# Side-chain recognition of a Thermofilaceae nickel-responsive regulator by a minibinder

Target, a nickel-responsive regulator from Thermofilaceae: MSPRSGEHYNQYCSIVLWRRVRMRRVSVTLPDEIYKALEELEAKTRIANRSRLVGDAVMLLYNQTLEDDAVYAGGLVVVYDHSRGETVYGVVDAQHDYTDLVRGSIHVHLTEEKCVEVIAVQGKGAEIKELASRLRRVSGVITVQHSLVRL

Starting minibinder: SSQDRRIASAIQAFADVWRIELLELKRELRERGVSPDDARRIIRRFHRRKKRELKELVRRLRAQ

Modelled complex:
């Protein structure tokens, strides 16, 4: 005498759990610096395979995407070469062109060549993206990141 | 490089004072009950003047 109900339930659970997941294939080429970063992440994380790692990275970036009409508050973190007058001018000029958006800023000298500036902002996602893009285009700006809360 | 660094330092100092002046201007406009539209116009004129002053400062320093 063999139990038949156990086989039934196992098949049902398997079908329900997985039949709605679709997998799509994509192929990319990466600059050497980015590929090295990918390898370091594979070594440092507990993520079992490359597809899962890439998917988690995409969702992280997706969840940080600003909606144009939503209102946010928080900071832009700008790292730049403050030993160059044109770079400092460009960063200052960008902030003062967005006076309704920019609430203030703090700058910290990291080295003789690098400064971190935290720019406090409050406004629409579209305007924050515009300011961030403006800052990224200033010669000598290394990175622009944001840490924002939706209001 | 040395001259460029000195100019960069002067721009940063100018910007620090500019931030303080903006805060004081905003406080003054609020205390006087200036309308939001008029305050915006006044602040924009203030920024235009400060940008001209900064450009002149840089020009003067480069002429040294």
């Amino acid at each position: 005498m063999s139990p038949r109900s156990g086989e039934h339930y196992n098949q049902y659970c398997s079908i329900v759990l997985w039949r709605r997941v679709r997998m799509r294939r994509v192929s990319v080429t990466l600059p050497d610096e980015i590929y090295k970063a990918l390898e370091e992440l594979e070594a440092k994380t507990r993520i079992a395979n490359r597809s899962r790692l890439v998917g988690d990275a995409v969702m992280l970036l997706y969840n940080q995407t600003l909606e144009d009409d939503a209102v946010y508050a928080g900071g832009l973190v700008v790292v730049y070469d403050h030993s160059r007058g044109e770079t400092v001018y460009g960063v200052v000029d960008a902030q003062h062109d967005y006076t309704d958006l920019v609430r203030g800023s703090i700058h910290v000298h990291l080295t003789e060549e690098k400064c971190v500036e935290v720019i406090a902002v409050q406004g629409k996602g579209a305007e924050i993206k515009e300011l961030a893009s403006r800052l990224r285009r200033v010669s000598g700006v290394i990175t622009v990141q944001h840490s924002l809360v939706r209001l | 490089s040395s001259q460029d660094r000195r100019i960069a330092s002067a721009i940063q100092a100018f910007a620090d004072v500019w931030r303080i002046e903006l805060l004081e201007l905003k406080r003054e406009l609020r205390e006087r009950g200036v309308s939001p539209d008029d305050a915006r116009r006044i602040i924009r004129r203030f920024h235009r003047r400060k940008k001209r002053e900064l450009k002149e400062l840089v020009r003067r320093l480069r002429a040294q």

All structures and outcomes below are computed predictions, untested by experiment.

## 1. Candidate D4E + R19F

D4E + R19F was predicted to impair binding relative to the starting binder, which remained the template. The substitutions lengthened an acid and replaced a cation with an aromatic ring in the first helix. Neither binder could be placed reliably on the target, so no contact explained the difference.

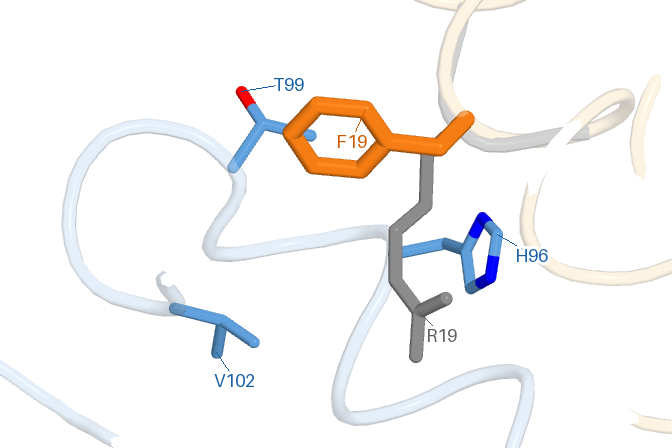
R19F near target H96, T99 and V102, with the old binder laid onto the new pose, the old side chain gray, the new one orange and target residues blue. Dashes in these pictures mark polar contacts in a single prediction; the text follows the consensus of the predictions, so the two can differ.

## 2. Candidate R5E + K51T

Predicted affinity following R5E + K51T turned out lower. Each helix gave up a positive charge, but with the binding mode still uncertain, the loss could not be traced to either site.

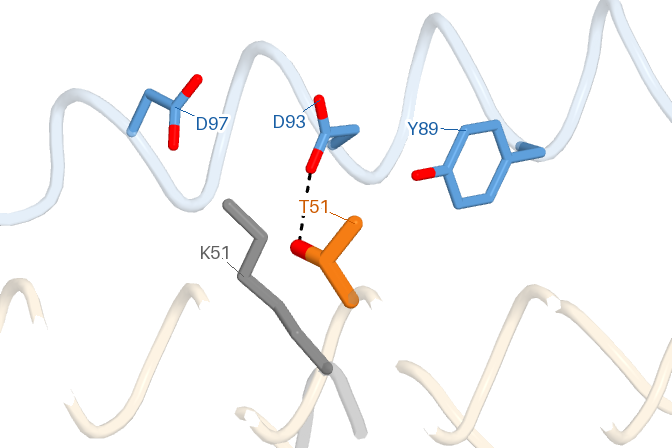
K51T beside target Y89, D93 and D97.

## 3. Candidate D4R + R44S + K55Y

With D4R + R44S + K55Y, modelled engagement of the target was impaired. A charge was reversed in the first helix and two were removed from the second, again without yielding a dependable complex to interpret.

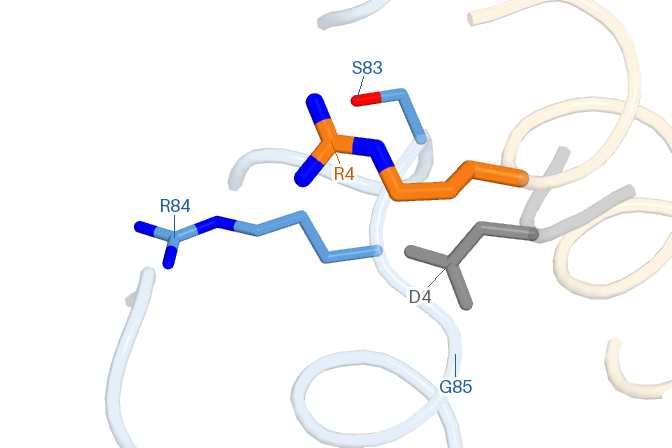
D4R beside target S83, R84 and G85.

## 4. Candidate Q12M + R19S

The predicted outcome of Q12M + R19S was an improvement, and a well-defined complex emerged. In the binder's first helix, M12 lay against target V88, H107 and H109, while S19 made no persistent contact. Methionine's flexible, nonpolar chain plausibly suited this junction of target helix and strand better than glutamine's amide, although removing the bulky R19 may also have helped. This candidate became the template.

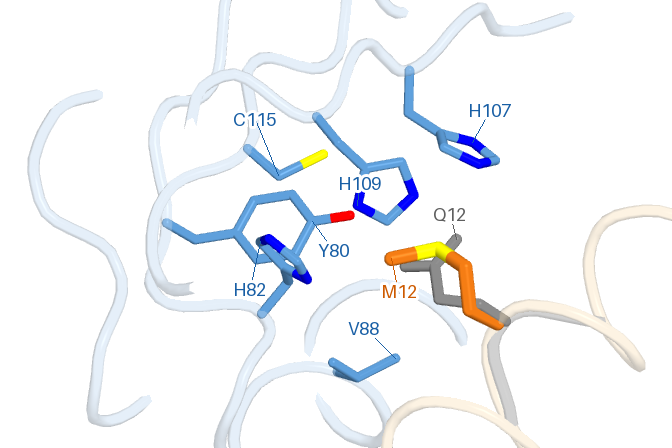
Q12M among target Y80, H82, V88, H107, H109 and C115.

## 5. Candidate D4Q + V58T

D4Q + V58T was expected to weaken binding severely and left no reliable complex. In the template, binder D4 had rested on target R84 and hydrogen-bonded to the G85 backbone, while binder V58 touched target Y89. Aspartate is well suited to accepting backbone hydrogen bonds near the start of a helix, and the longer, neutral glutamine may have fitted poorly. Threonine, meanwhile, put a hydroxyl into a nonpolar contact.

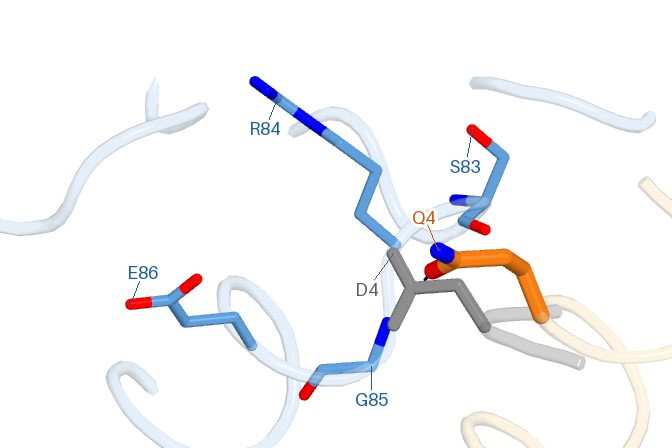
D4Q beside target S83, R84, G85 and E86.

## 6. Candidate D4G + I11A + H47D

Computed affinity following D4G + I11A + H47D turned out much lower, and the binding mode became uncertain. Glycine removed the side chain that had met target R84 and G85. Alanine could hardly cover target G85, V88 and Y89 as I11 had, and aspartate replaced a ring resting on target T99 with a charge near an acidic stretch. Any of these could have contributed.

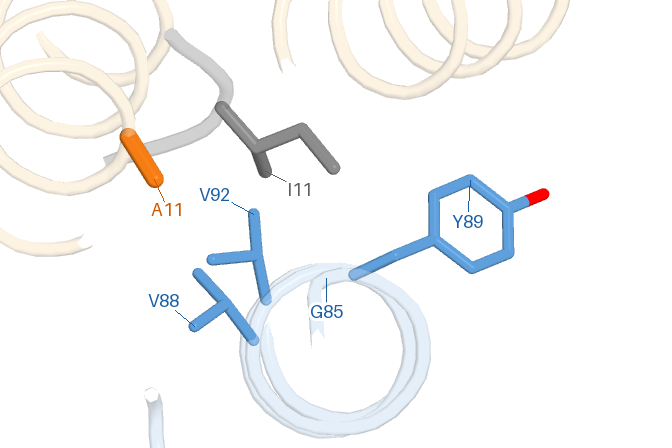
I11A facing target G85, V88, Y89 and V92.

## 7. Candidate R5E + M12V + A15L

When the binder took on R5E + M12V + A15L, its predicted engagement was greatly impaired, with no clear placement remaining. Binder R5 had touched target S83, hydrogen-bonded to the E112 backbone and formed a salt bridge with E113, so glutamate there invited repulsion. Valine lacked the reach of M12, and leucine may have crowded target V92, which the small binder A15 already touched.

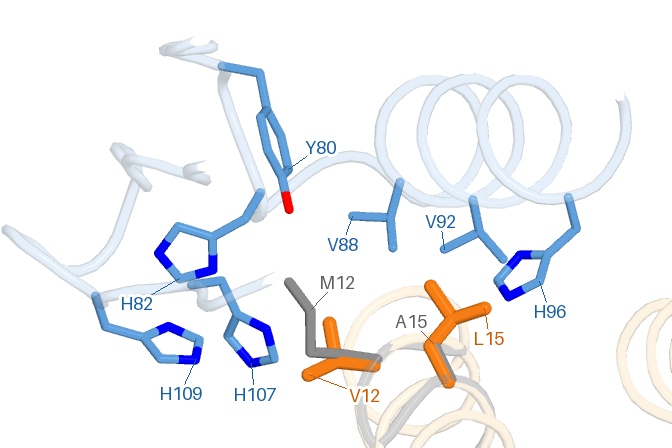
M12V and A15L, laid onto the template's pose, with target Y80, H82, V88, V92, H96, H107 and H109.

## 8. Candidate I7Y + M12S + W18T

The modelled outcome of I7Y + M12S + W18T was a large loss, and the complex was no longer well defined. Binder I7 had only grazed target G85, but M12 had lain against target V88, H107 and H109, and W18 against target H96. Small hydroxyl-bearing residues at those two sites presumably left too little surface for packing.

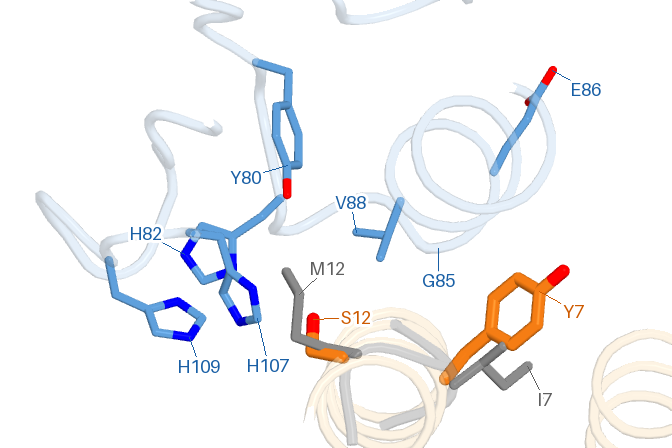
M12S and I7Y with target Y80, H82, G85, E86, V88, H107 and H109.

## 9. Candidate M12A + K51M

M12A + K51M was predicted to impair binding greatly, and no trustworthy arrangement was found. Alanine cut back the side chain that had reached target V88 and the histidines. In the binder's second helix, K51 had formed salt bridges with target D93 and D97; methionine offered similar length without the charge. The two costs could not be separated.

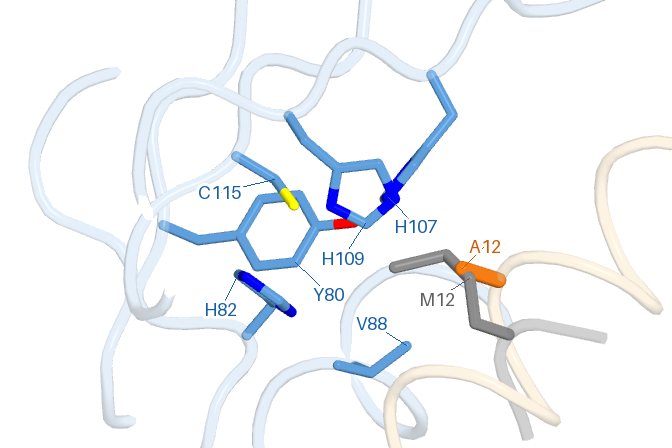
M12A among target Y80, H82, V88, H107, H109 and C115.

## 10. Candidate A8V + M12Q

Expected affinity following A8V + M12Q turned out far lower, with the binder's position unresolved. Binder A8 had fitted against target R84 and V88, where a branched side chain may have lacked room. The return to glutamine at binder position 12 was consistent with a preference for methionine, though A8V prevented a clean comparison.

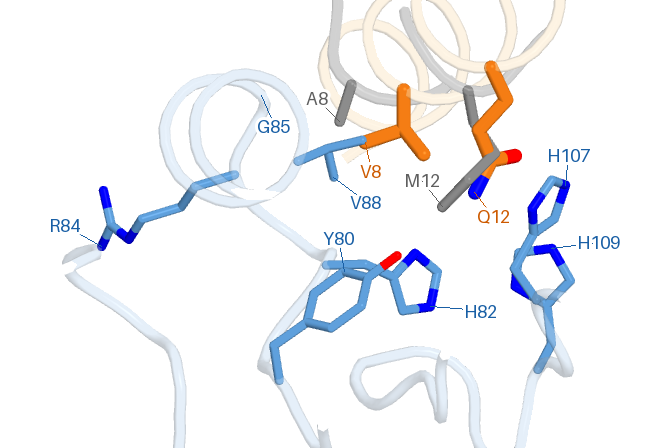
M12Q and A8V with target Y80, H82, R84, G85, V88, H107 and H109.

## 11. Candidate A15G + L23Q

With A15G + L23Q, computed engagement of the target was much enhanced, and this candidate became the template. Binder A15 had pressed on target V92, whereas G15 only brushed V92 and H96. Binder Q23 lightly touched target R103, where leucine had made no lasting contact.

The larger changes lay elsewhere. Binder R5 gained a salt bridge with target E112, binder S19 hydrogen-bonded to target H96, and binder L22 replaced H47 against target T99. Glycine usually destabilizes a helix, but losing a methyl group may have let this one settle closer. Neither substitution was tested alone.

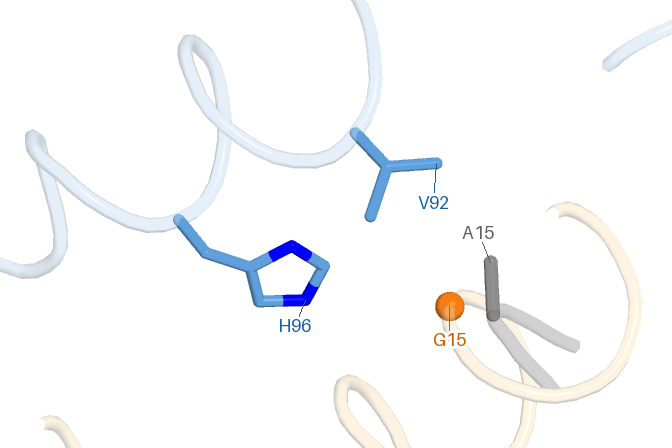
A15G facing target V92 and H96.

## 12. Candidate A8G + I11Y

The predicted outcome of A8G + I11Y was a steep loss, with no credible binding mode. Binder A8 had nestled against target S83, R84 and V88, and binder I11 had spanned target G85, V88, Y89 and V92. Glycine removed packing surface and loosened the helix, while tyrosine's rigid ring may have been too large for the isoleucine site.

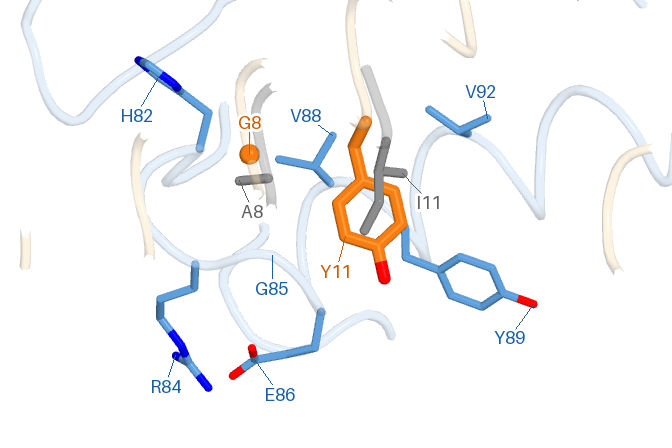
I11Y and A8G with target H82, R84, G85, E86, V88, Y89 and V92.

## 13. Candidate R5E + H47Y

R5E + H47Y was predicted to reduce binding sharply, and the placement became unreliable. Glutamate put a negative charge where binder R5 had paired with target E112 and E113. Binder H47 had hydrogen-bonded to target D97 and the H96 backbone, a geometry that the longer tyrosine was unlikely to reproduce.

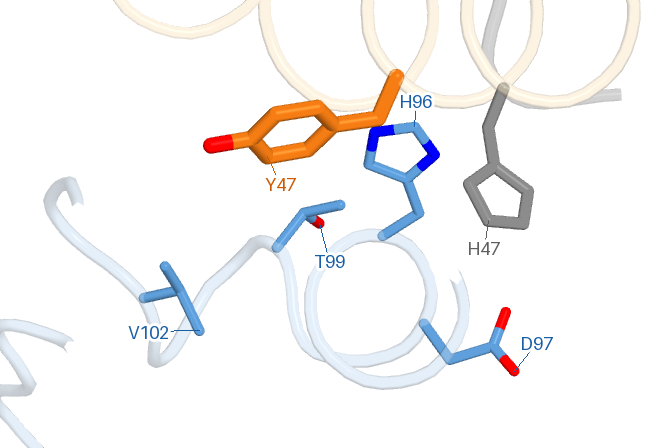
H47Y beside target H96, D97, T99 and V102.

## 14. Candidate W18L + L22V + H47V

Predicted affinity following W18L + L22V + H47V turned out higher, making this the new template. Binder L18 kept tryptophan's contact with target H96 but not with V92, and binder V22 stayed on target T99. Binder V47 exchanged histidine's hydrogen bonds for packing against target H96.

Together, the smaller side chains may have allowed a closer fit at this end. Binder Q23 now rested on target R103, binder K26 hydrogen-bonded to the target's V102 backbone, and binder R40 met target D100. The gain came even though binder R5 lost its salt bridges and A8 its contact with target V88.

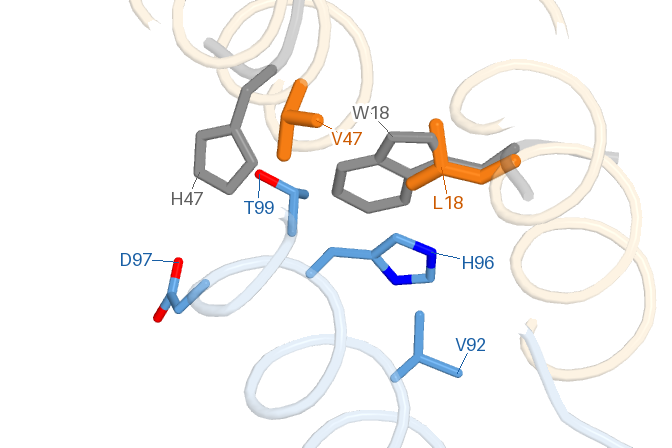
H47V and W18L with target V92, H96, D97 and T99.

## 15. Candidate A8T + L54Y

When the binder took on A8T + L54Y, its modelled engagement was heavily impaired. T8 touched target R84 and V88 instead of S83 and R84, while Y54 lay on target Y89 as leucine had. Binder F14 gained contact with target V92, but R5 lost its hydrogen bond to the target's E112 backbone, Q23 its packing on target R103, and K26 its bond to the target's V102 backbone. Losses at both ends suggested that added bulk had shifted the binder.

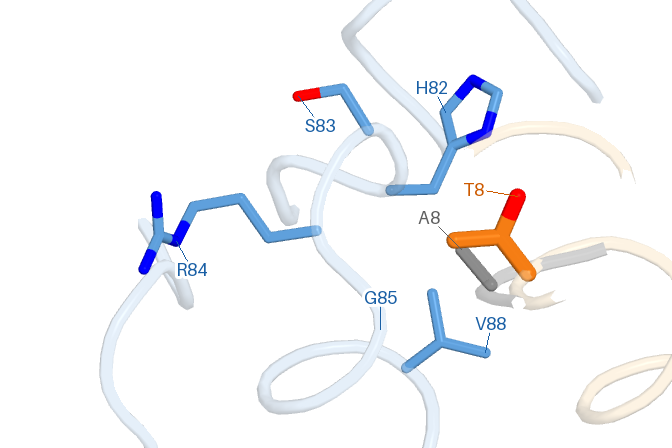
A8T beside target H82, S83, R84, G85 and V88.

## 16. Candidate A8H + V47K

The computed outcome of A8H + V47K was a large loss, leaving no dependable complex. Histidine placed a ring where alanine had fitted against the target's S83–R84 loop, and lysine replaced the compact valine on target H96 with a long, charged chain. Poor fit at either site was plausible.

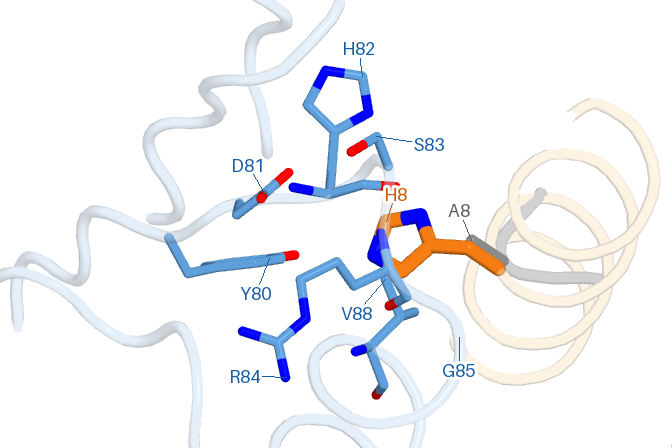
A8H, laid onto the template's pose, with target Y80, D81, H82, S83, R84, G85 and V88.

## 17. Candidate Q23W + K51W + K55H

Q23W + K51W + K55H was expected to impair binding severely, and the binder no longer had a clear position. Binder Q23 had hydrogen-bonded to the target's V102 backbone and rested on R103. Binder K51 had lain along target D93 and H96, bonding to the D93 backbone and pairing with both D93 and D97, while binder K55 touched target Y89. Rigid rings probably could not follow these flexible chains, and tryptophan supplied no charge for the aspartates.

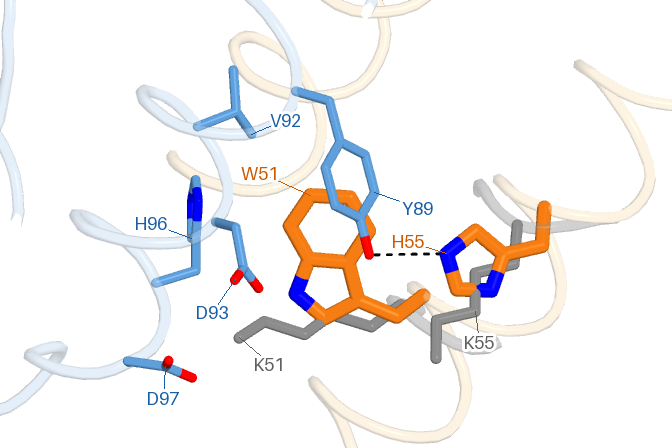
K51W and K55H with target Y89, V92, D93, H96 and D97.

## 18. Candidate S19Q + R44H

Expected affinity following S19Q + R44H turned out essentially unchanged, and the template was retained. Binder Q19 traded serine's hydrogen bond to target H96 for one to Q95 and also touched G104. Binder R44 had merely grazed target D100, and H44 made no regular contact. One polar interaction apparently stood in for another.

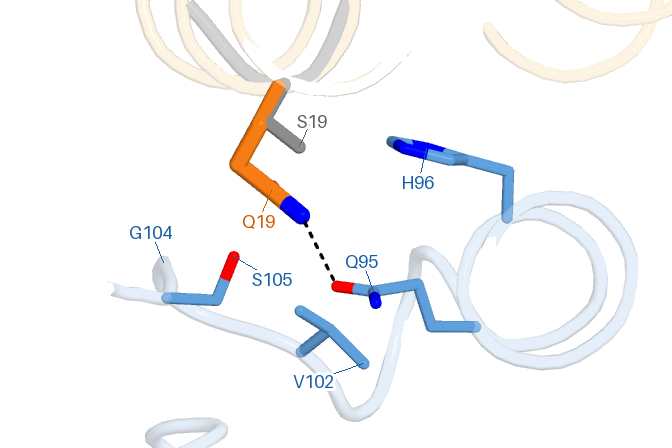
S19Q among target Q95, H96, V102, G104 and S105.

## 19. Candidate Q23M + L54F

With Q23M + L54F, predicted engagement of the target was much impaired. Neither new side chain kept a stable contact: M23 lost glutamine's hydrogen bond to the target's V102 backbone and its packing on R103, and F54 lost leucine's contact with target Y89. Binder A8 also left target S83, and binder K51 left target H96. New contacts from binder F14, the S19 backbone and K26 to target V92, H96 and T99, respectively, evidently did not compensate.

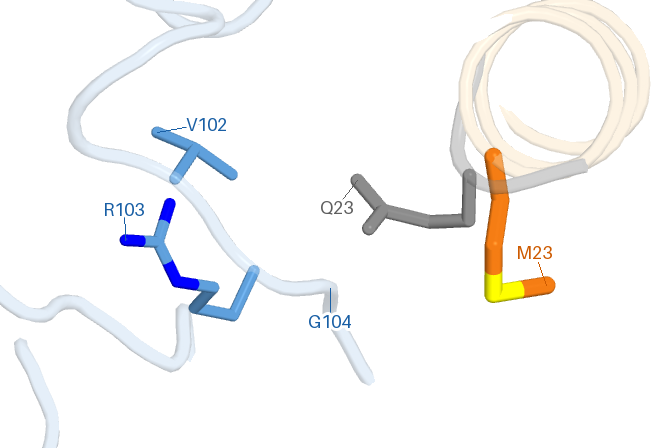
Q23M beside target V102, R103 and G104.

## What the predictions favored

The best design was candidate 14, which carried Q12M + A15G + W18L + R19S + L22V + L23Q + H47V. It formed a well-defined modelled complex and was predicted to bind far better than the starting binder.

Final minibinder: SSQDRRIASAIMAFGDVLSIEVQELKRELRERGVSPDDARRIIRRFVRRKKRELKELVRRLRAQ

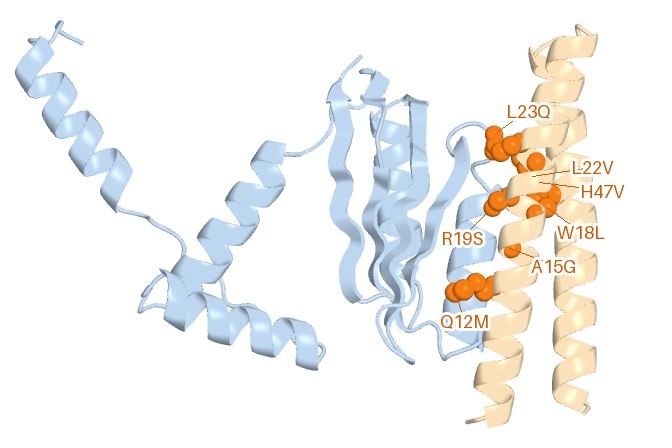
The whole final complex, with the target pale blue, the binder pale orange and the side chains that differ from the start as orange spheres.

Because substitutions always came in groups, the preferences at individual positions were inferences. At the center, the predictions favored a long, flexible, nonpolar side chain, binder M12, against target Y80, H82, V88, H107 and H109. Beside it, binder I11 covered the target helix from G85 to V92. Small residues suited binder positions 8 (alanine) and 15 (glycine), and compact aliphatic ones suited 18 and 47 against target H96, 22 and 43 against target T99, and 54 against target Y89.

Around this packing, the predictions favored polar partners. Binder D4, R5, Q23 and K26 hydrogen-bonded to the target backbone at G85, E112, V102 and T99/V102, respectively. Binder D16 bonded to target H107, and binder K51 supplied a positive charge for target D93 and D97. Binder position 19 accepted either serine or glutamine.

The changes to avoid were those accompanying predicted losses: shortening M12 or making it polar, replacing A8 or I11, removing the charge of D4 or K51, and reversing that of R5. The same held for aromatic rings at binder position 54, tyrosine or a charged residue at 47, and a hydrophobic side chain in place of Q23.